Interviewer: The starting design is a 71-residue minibinder: MELYEFDFRRRRRSYLFIVYRLPDGRLLVTAYDYDAGEYYREVVDPEEIEDEYDAFMVAQLVYYSHLRNLR

Its target is a DUF2963 domain-containing protein from Candidatus Phytoplasma solani: MVRPLKTINNQRRIKKMQKAKEYQTINYQSDGKTINFIEEFDPSTDKPVKTTFYQSDGTTVDYISEFDPSTRKIVKVTNFQQDGTTVDSISDFDPSTGKKVKTINYRSDGTIIDIFNF

How does the binder sit?

Designer: Its helix lies across the target's strands, covering Phe37, Phe53, Tyr63 and Phe67. Acidic binder residues around the helix's start meet target Arg72 and Lys73, while a run of binder arginines reaches target Asp62 and Asp88. All structures and binding effects here are computed, not measured.

Interviewer: Binder loop residue Arg12 pairs with target Asp88 and hydrogen-bonds to the Tyr106 backbone. Does arginine 12 to glycine tighten or loosen the complex?

Designer: Neither; modelled binding is about the same. Both contacts disappear, so they seem dispensable.

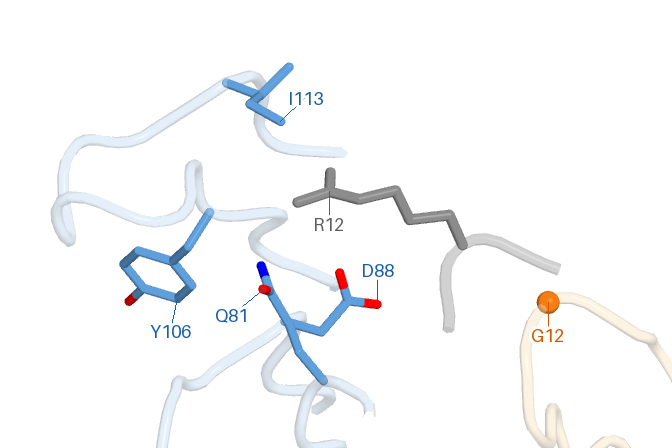
Arginine 12 to glycine, with the old side chain gray, the new residue orange and target residues, including Asp88 and Tyr106, blue. Here and below, any dashes link polar atoms that lie close in one sampled model; the description keeps to bonds found in a majority of the models.

Interviewer: Binder Tyr20 has no steady target contact; Met57 rests against target Phe37, Glu39, Thr51 and Phe53. Does tyrosine 20 to glutamate with methionine 57 to glutamine strengthen the hold?

Designer: No, predicted binding stays roughly where it was. Gln57 hydrogen-bonds to target Glu39, perhaps offsetting the lost packing.

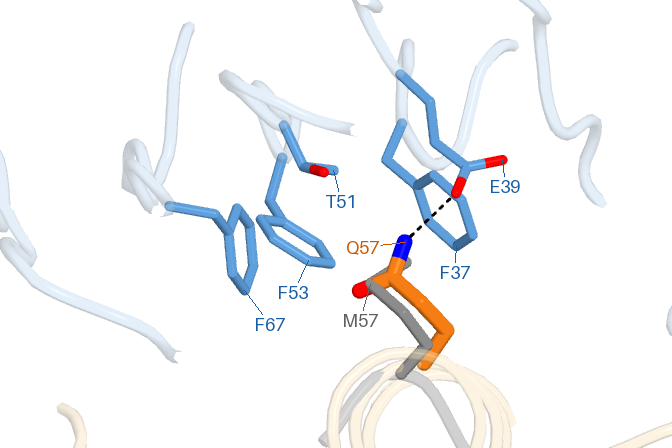
Methionine 57 to glutamine, with target Phe37, Glu39 and Phe53.

Interviewer: Binder Arg10 and Arg11 both form salt bridges with target Asp62. Say whether arginine 10 to leucine with arginine 11 to tyrosine raises binding.

Designer: It doesn't; predicted binding falls, and no reliable pose emerges. Losing the charge pairing may be responsible, though neither mutation is isolated.

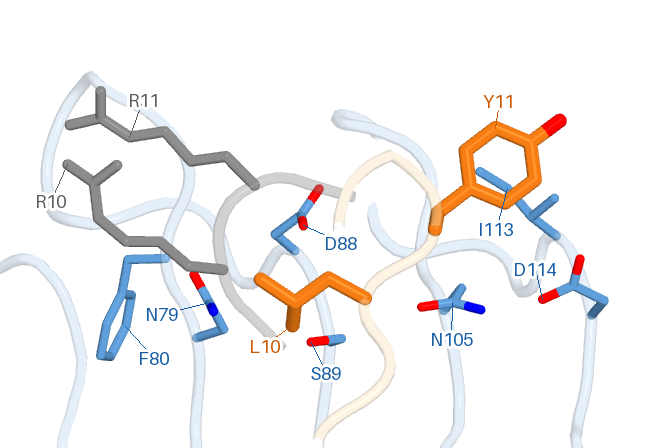
Arginine 10 to leucine and arginine 11 to tyrosine, overlaid on the earlier pose, with target Asn79, Phe80 and Asp88.

Interviewer: Binder Glu52, starting the helix, pairs with target Lys73. What is predicted for glutamate 52 to alanine?

Designer: Unchanged. Alanine still touches that lysine, suggesting the salt bridge adds little.

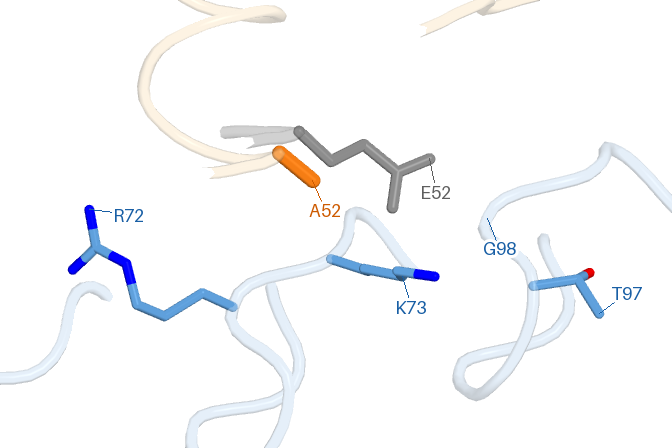
Glutamate 52 to alanine, with target Arg72 and Lys73.

Interviewer: Binder strand residue Arg9 hydrogen-bonds to target Asn105 and, through its backbone, Asn79. How does arginine 9 to glutamate affect recognition?

Designer: Predicted recognition looks essentially the same. The backbone bond survives, and a salt bridge to target Lys100 may replace the Asn105 contact.

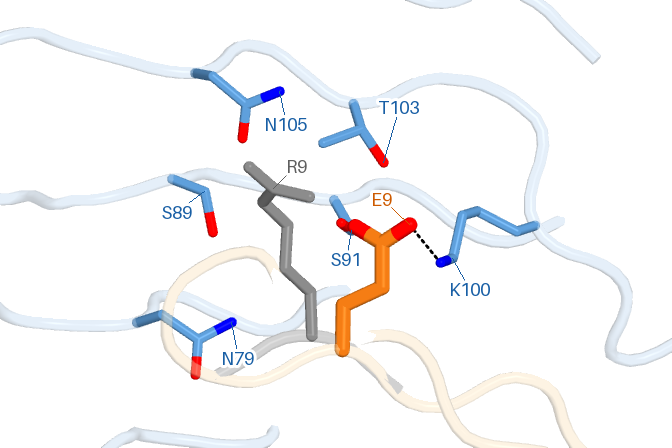
Arginine 9 to glutamate, with target Asn79, Lys100 and Asn105.

Interviewer: Mid-helix, binder Gln60 lies against target Phe53 and Tyr63, hydrogen-bonding to the latter. Gain, loss or no change from glutamine 60 to phenylalanine?

Designer: A large predicted loss, with no dependable pose. The ring cannot make that hydrogen bond and may be too bulky.

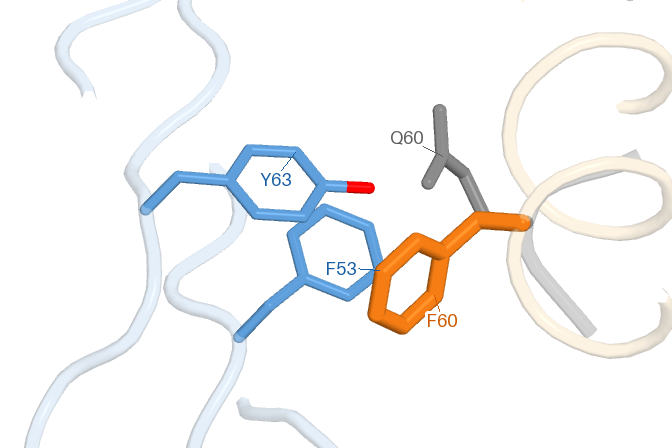
Glutamine 60 to phenylalanine, with target Phe53 and Tyr63.

Interviewer: Binder Asp51, just before the helix, forms a salt bridge with target Arg72. Does aspartate 51 to tyrosine tighten or loosen the complex?

Designer: It greatly loosens the modelled complex, leaving the binder's placement uncertain. A large neutral ring probably cannot stand in for a compact carboxylate.

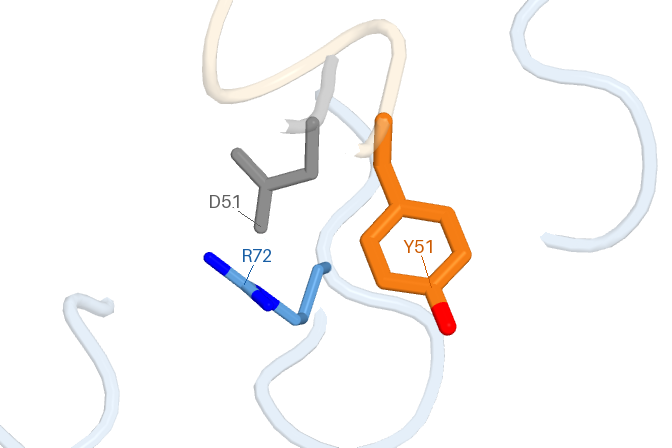
Aspartate 51 to tyrosine, with target Arg72.

Interviewer: Binder Tyr53 hydrogen-bonds to target Glu39 and touches Pro48, Phe67 and Arg72; binder Arg12 pairs with target Asp88. Does tyrosine 53 to phenylalanine with arginine 12 to leucine strengthen the hold?

Designer: No, predicted binding weakens, and the pose is unresolved. Since position 12 tolerates glycine, I suspect the missing hydroxyl, but leucine could contribute.

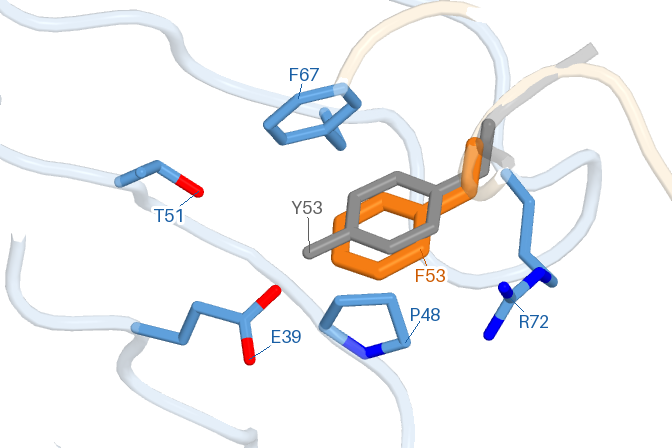
Tyrosine 53 to phenylalanine, with target Glu39, Pro48 and Phe67.

Interviewer: Say whether tyrosine 53 to aspartate, replacing that same ring, raises binding.

Designer: It doesn't; it lowers predicted binding. No trustworthy pose results, but aspartate would probably sacrifice packing and bring negative charge near target Glu39.

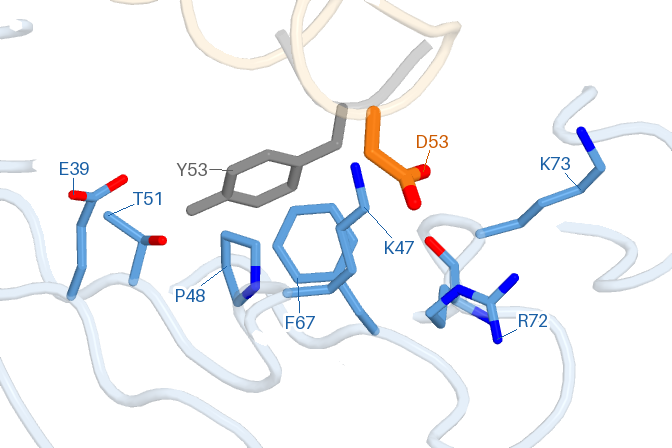
Tyrosine 53 to aspartate, with target Glu39, Phe67 and Arg72.

Interviewer: Aspartate 51 to glutamate keeps the charge facing target Arg72. Briefly, what is the consequence?

Designer: A steep predicted decline, without a settled pose. Charge alone seems insufficient; aspartate's shorter reach, or its knack for capping helices, may matter.

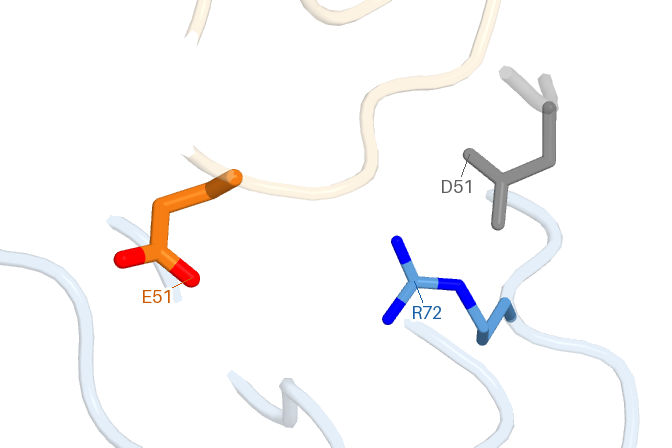
Aspartate 51 to glutamate, overlaid on the earlier pose, with target Arg72.

Interviewer: Binder helix residue Tyr64 touches target Phe53 and Tyr63 and hydrogen-bonds to Asp62. What does tyrosine 64 to arginine do to recognition?

Designer: Predicted recognition improves greatly, making this design the current lead. Arginine stays against target Phe53, forms a salt bridge with Asp62, and hydrogen-bonds to Asn36, Tyr63 and the Asn36 and Tyr54 backbones. Its long stem and charged tip likely suit an aromatic patch with a polar rim.

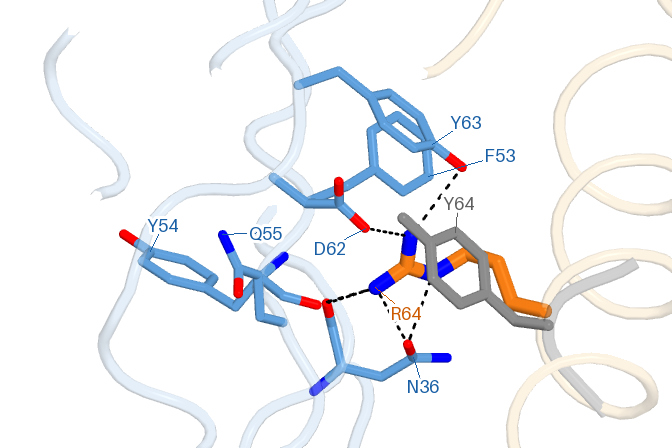
Tyrosine 64 to arginine, with target Asn36, Phe53, Asp62 and Tyr63.

Interviewer: In that lead, binder Leu61 touches target Phe37. Gain, loss or no change from leucine 61 to methionine?

Designer: No appreciable predicted change. Methionine also reaches target Ile8, apparently to little benefit, so leucine stays.

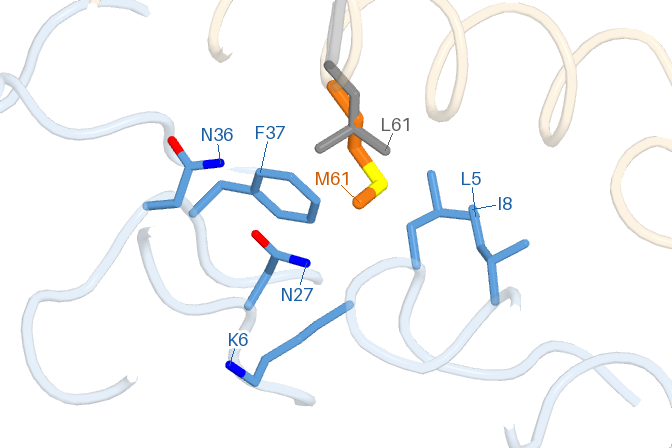
Leucine 61 to methionine, with target Ile8 and Phe37.

Interviewer: Binder Met57 now lies against target Phe37, Glu39 and Phe53. Does methionine 57 to arginine tighten or loosen the complex?

Designer: Neither, in the model. Arginine gains a salt bridge to target Glu39 but leaves Phe53, plausibly an even trade.

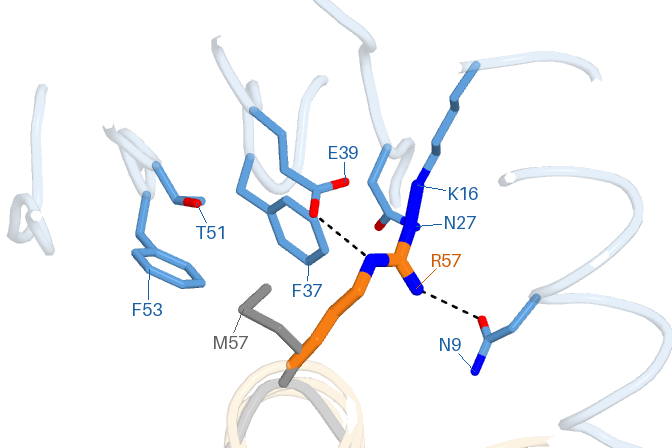
Methionine 57 to arginine, with target Phe37, Glu39 and Phe53.

Interviewer: Binder Asp51 pairs with target Arg72, and binder Gln60 bonds to target Tyr63. Does aspartate 51 to asparagine with glutamine 60 to isoleucine strengthen the hold?

Designer: No, predicted binding gets far weaker. Both residues still touch their partners, but the salt bridge and hydrogen bond vanish, as does binder Asp54's bridge to target Arg72. Either mutation could be responsible.

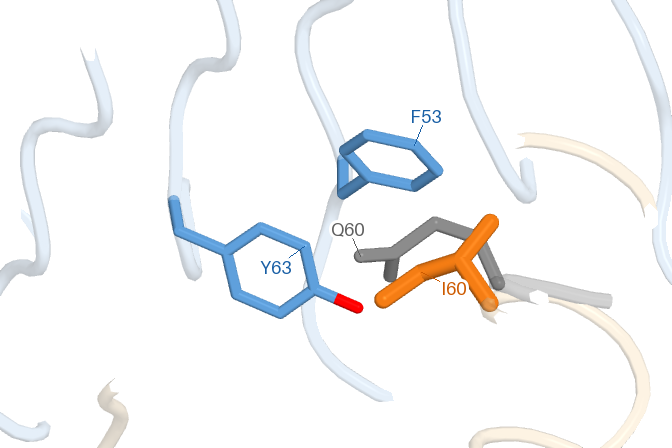
Glutamine 60 to isoleucine, with target Phe53 and Tyr63.

Interviewer: Binder Glu5 grazes target Lys99, while binder Arg64 holds its network around target Asp62. Say whether glutamate 5 to leucine with arginine 64 to glutamine raises binding.

Designer: It doesn't; predicted binding drops sharply. Leu5 makes no lasting contact. Gln64 keeps target Asn36, Phe53 and Tyr63 but loses the salt bridge and backbone bonds, the likelier cause, though unproven here.

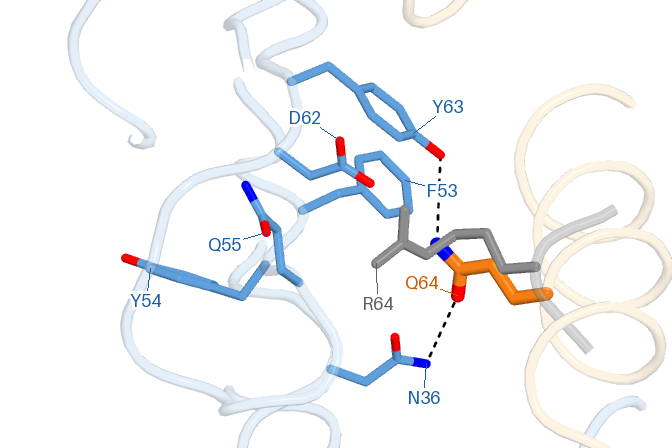
Arginine 64 to glutamine, with target Asn36, Asp62 and Tyr63.

Interviewer: On the binder helix, Phe56 touches target Ser65, Phe67 and Ile74; the binder's own Ser65 has no steady partner. Briefly, what follows from phenylalanine 56 to tyrosine with serine 65 to lysine?

Designer: Improvement, as predicted by the model, and both join Arg64 in the current lead. Tyr56 keeps the packing and adds a hydrogen bond to target Ser65, while Lys65 makes no stable contact. That bond may explain the gain, but the mutations come together, and contacts also shift around binder Arg9 to Arg11.

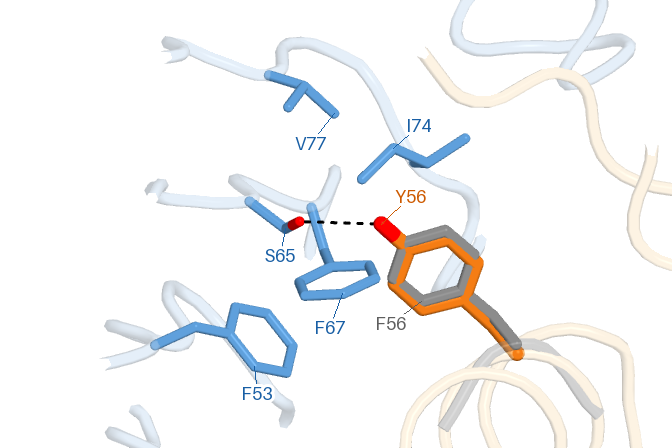
Phenylalanine 56 to tyrosine, with target Ser65, Phe67 and Ile74.

Interviewer: Binder Arg64 still bonds to target Asn36, Tyr54, Asp62 and Tyr63. How does arginine 64 to methionine affect recognition?

Designer: Predicted recognition suffers badly. Methionine rests against target Asn36 and Phe53 without those polar bonds, suggesting that packing alone is not enough.

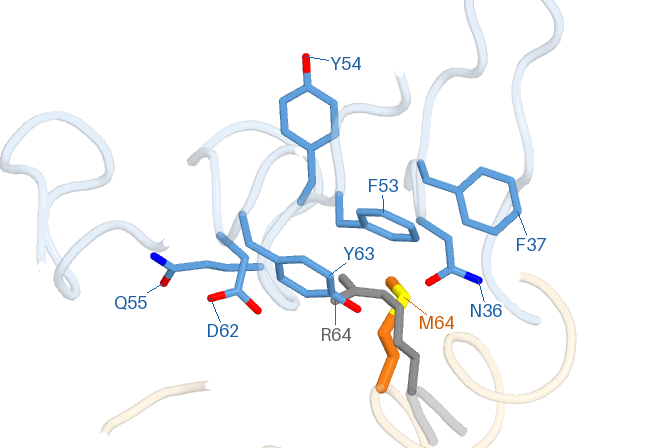
Arginine 64 to methionine, with target Asn36, Phe53 and Asp62.

Interviewer: Binder Gln60 still meets target Phe53 and Tyr63. Gain, loss or no change from glutamine 60 to histidine?

Designer: Essentially no predicted change. Histidine preserves the packing and the hydrogen bond to target Tyr63, which may be why it is tolerated where phenylalanine is not.

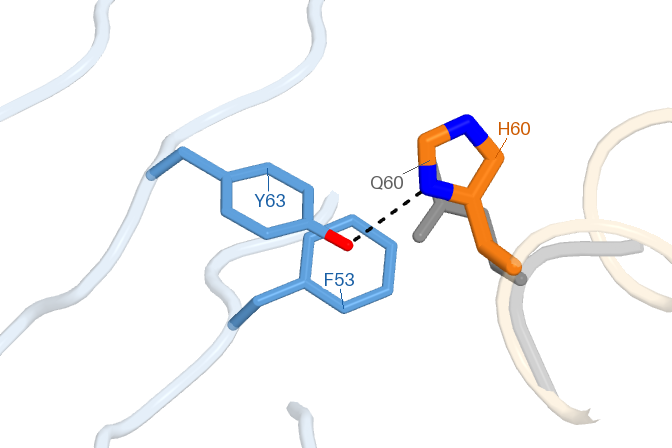
Glutamine 60 to histidine, with target Phe53 and Tyr63.

Interviewer: Binder Arg12 contacts target Asp88 and Tyr106, and the binder's terminal Arg71 brushes target Ser56. Does arginine 12 to glycine with arginine 71 to glutamine tighten or loosen the complex?

Designer: Neither; modelled binding roughly matches the current lead. Gly12 only grazes target Asp88, and Gln71 target Ser56, so both positions look peripheral.

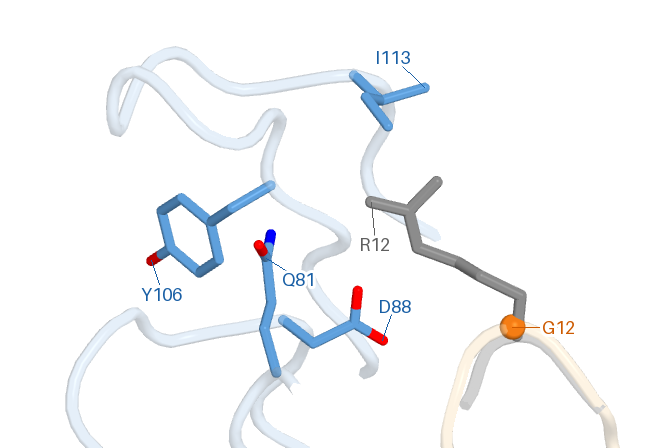
Arginine 12 to glycine, with target Asp88 and Tyr106.

Interviewer: Which design comes out best overall?

Designer: The one carrying tyrosine 64 to arginine, phenylalanine 56 to tyrosine and serine 65 to lysine. Its interface is confidently modelled, and its predicted binding is far better than at the start: MELYEFDFRRRRRSYLFIVYRLPDGRLLVTAYDYDAGEYYREVVDPEEIEDEYDAYMVAQLVYRKHLRNLR

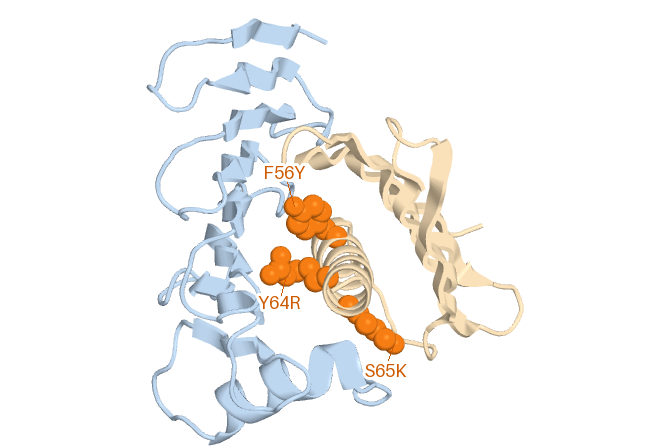
The final complex, target pale blue and binder pale orange, with side chains that differ from the start as orange spheres.

Interviewer: What does this target want from a binder?

Designer: The predictions favor a helix whose side chains cover the target's aromatic surface while bonding to the polar groups around it. On the binder, that means arginine at 64 reaching target Asp62, specifically aspartate at 51 facing target Arg72, and glutamine or histidine at 60 bonding to target Tyr63. They also favor tyrosine at 53 and probably at 56, where the gain comes alongside lysine at 65.

Binder positions 9, 12, 52, 57 and 61 tolerate some substitution, but new contacts there bring no predicted gain. The predictions argue against a neutral residue at 64, a purely hydrophobic one at 60, an acid at 53, even a slightly longer acid at 51, or removing the arginines at 10 and 11 together.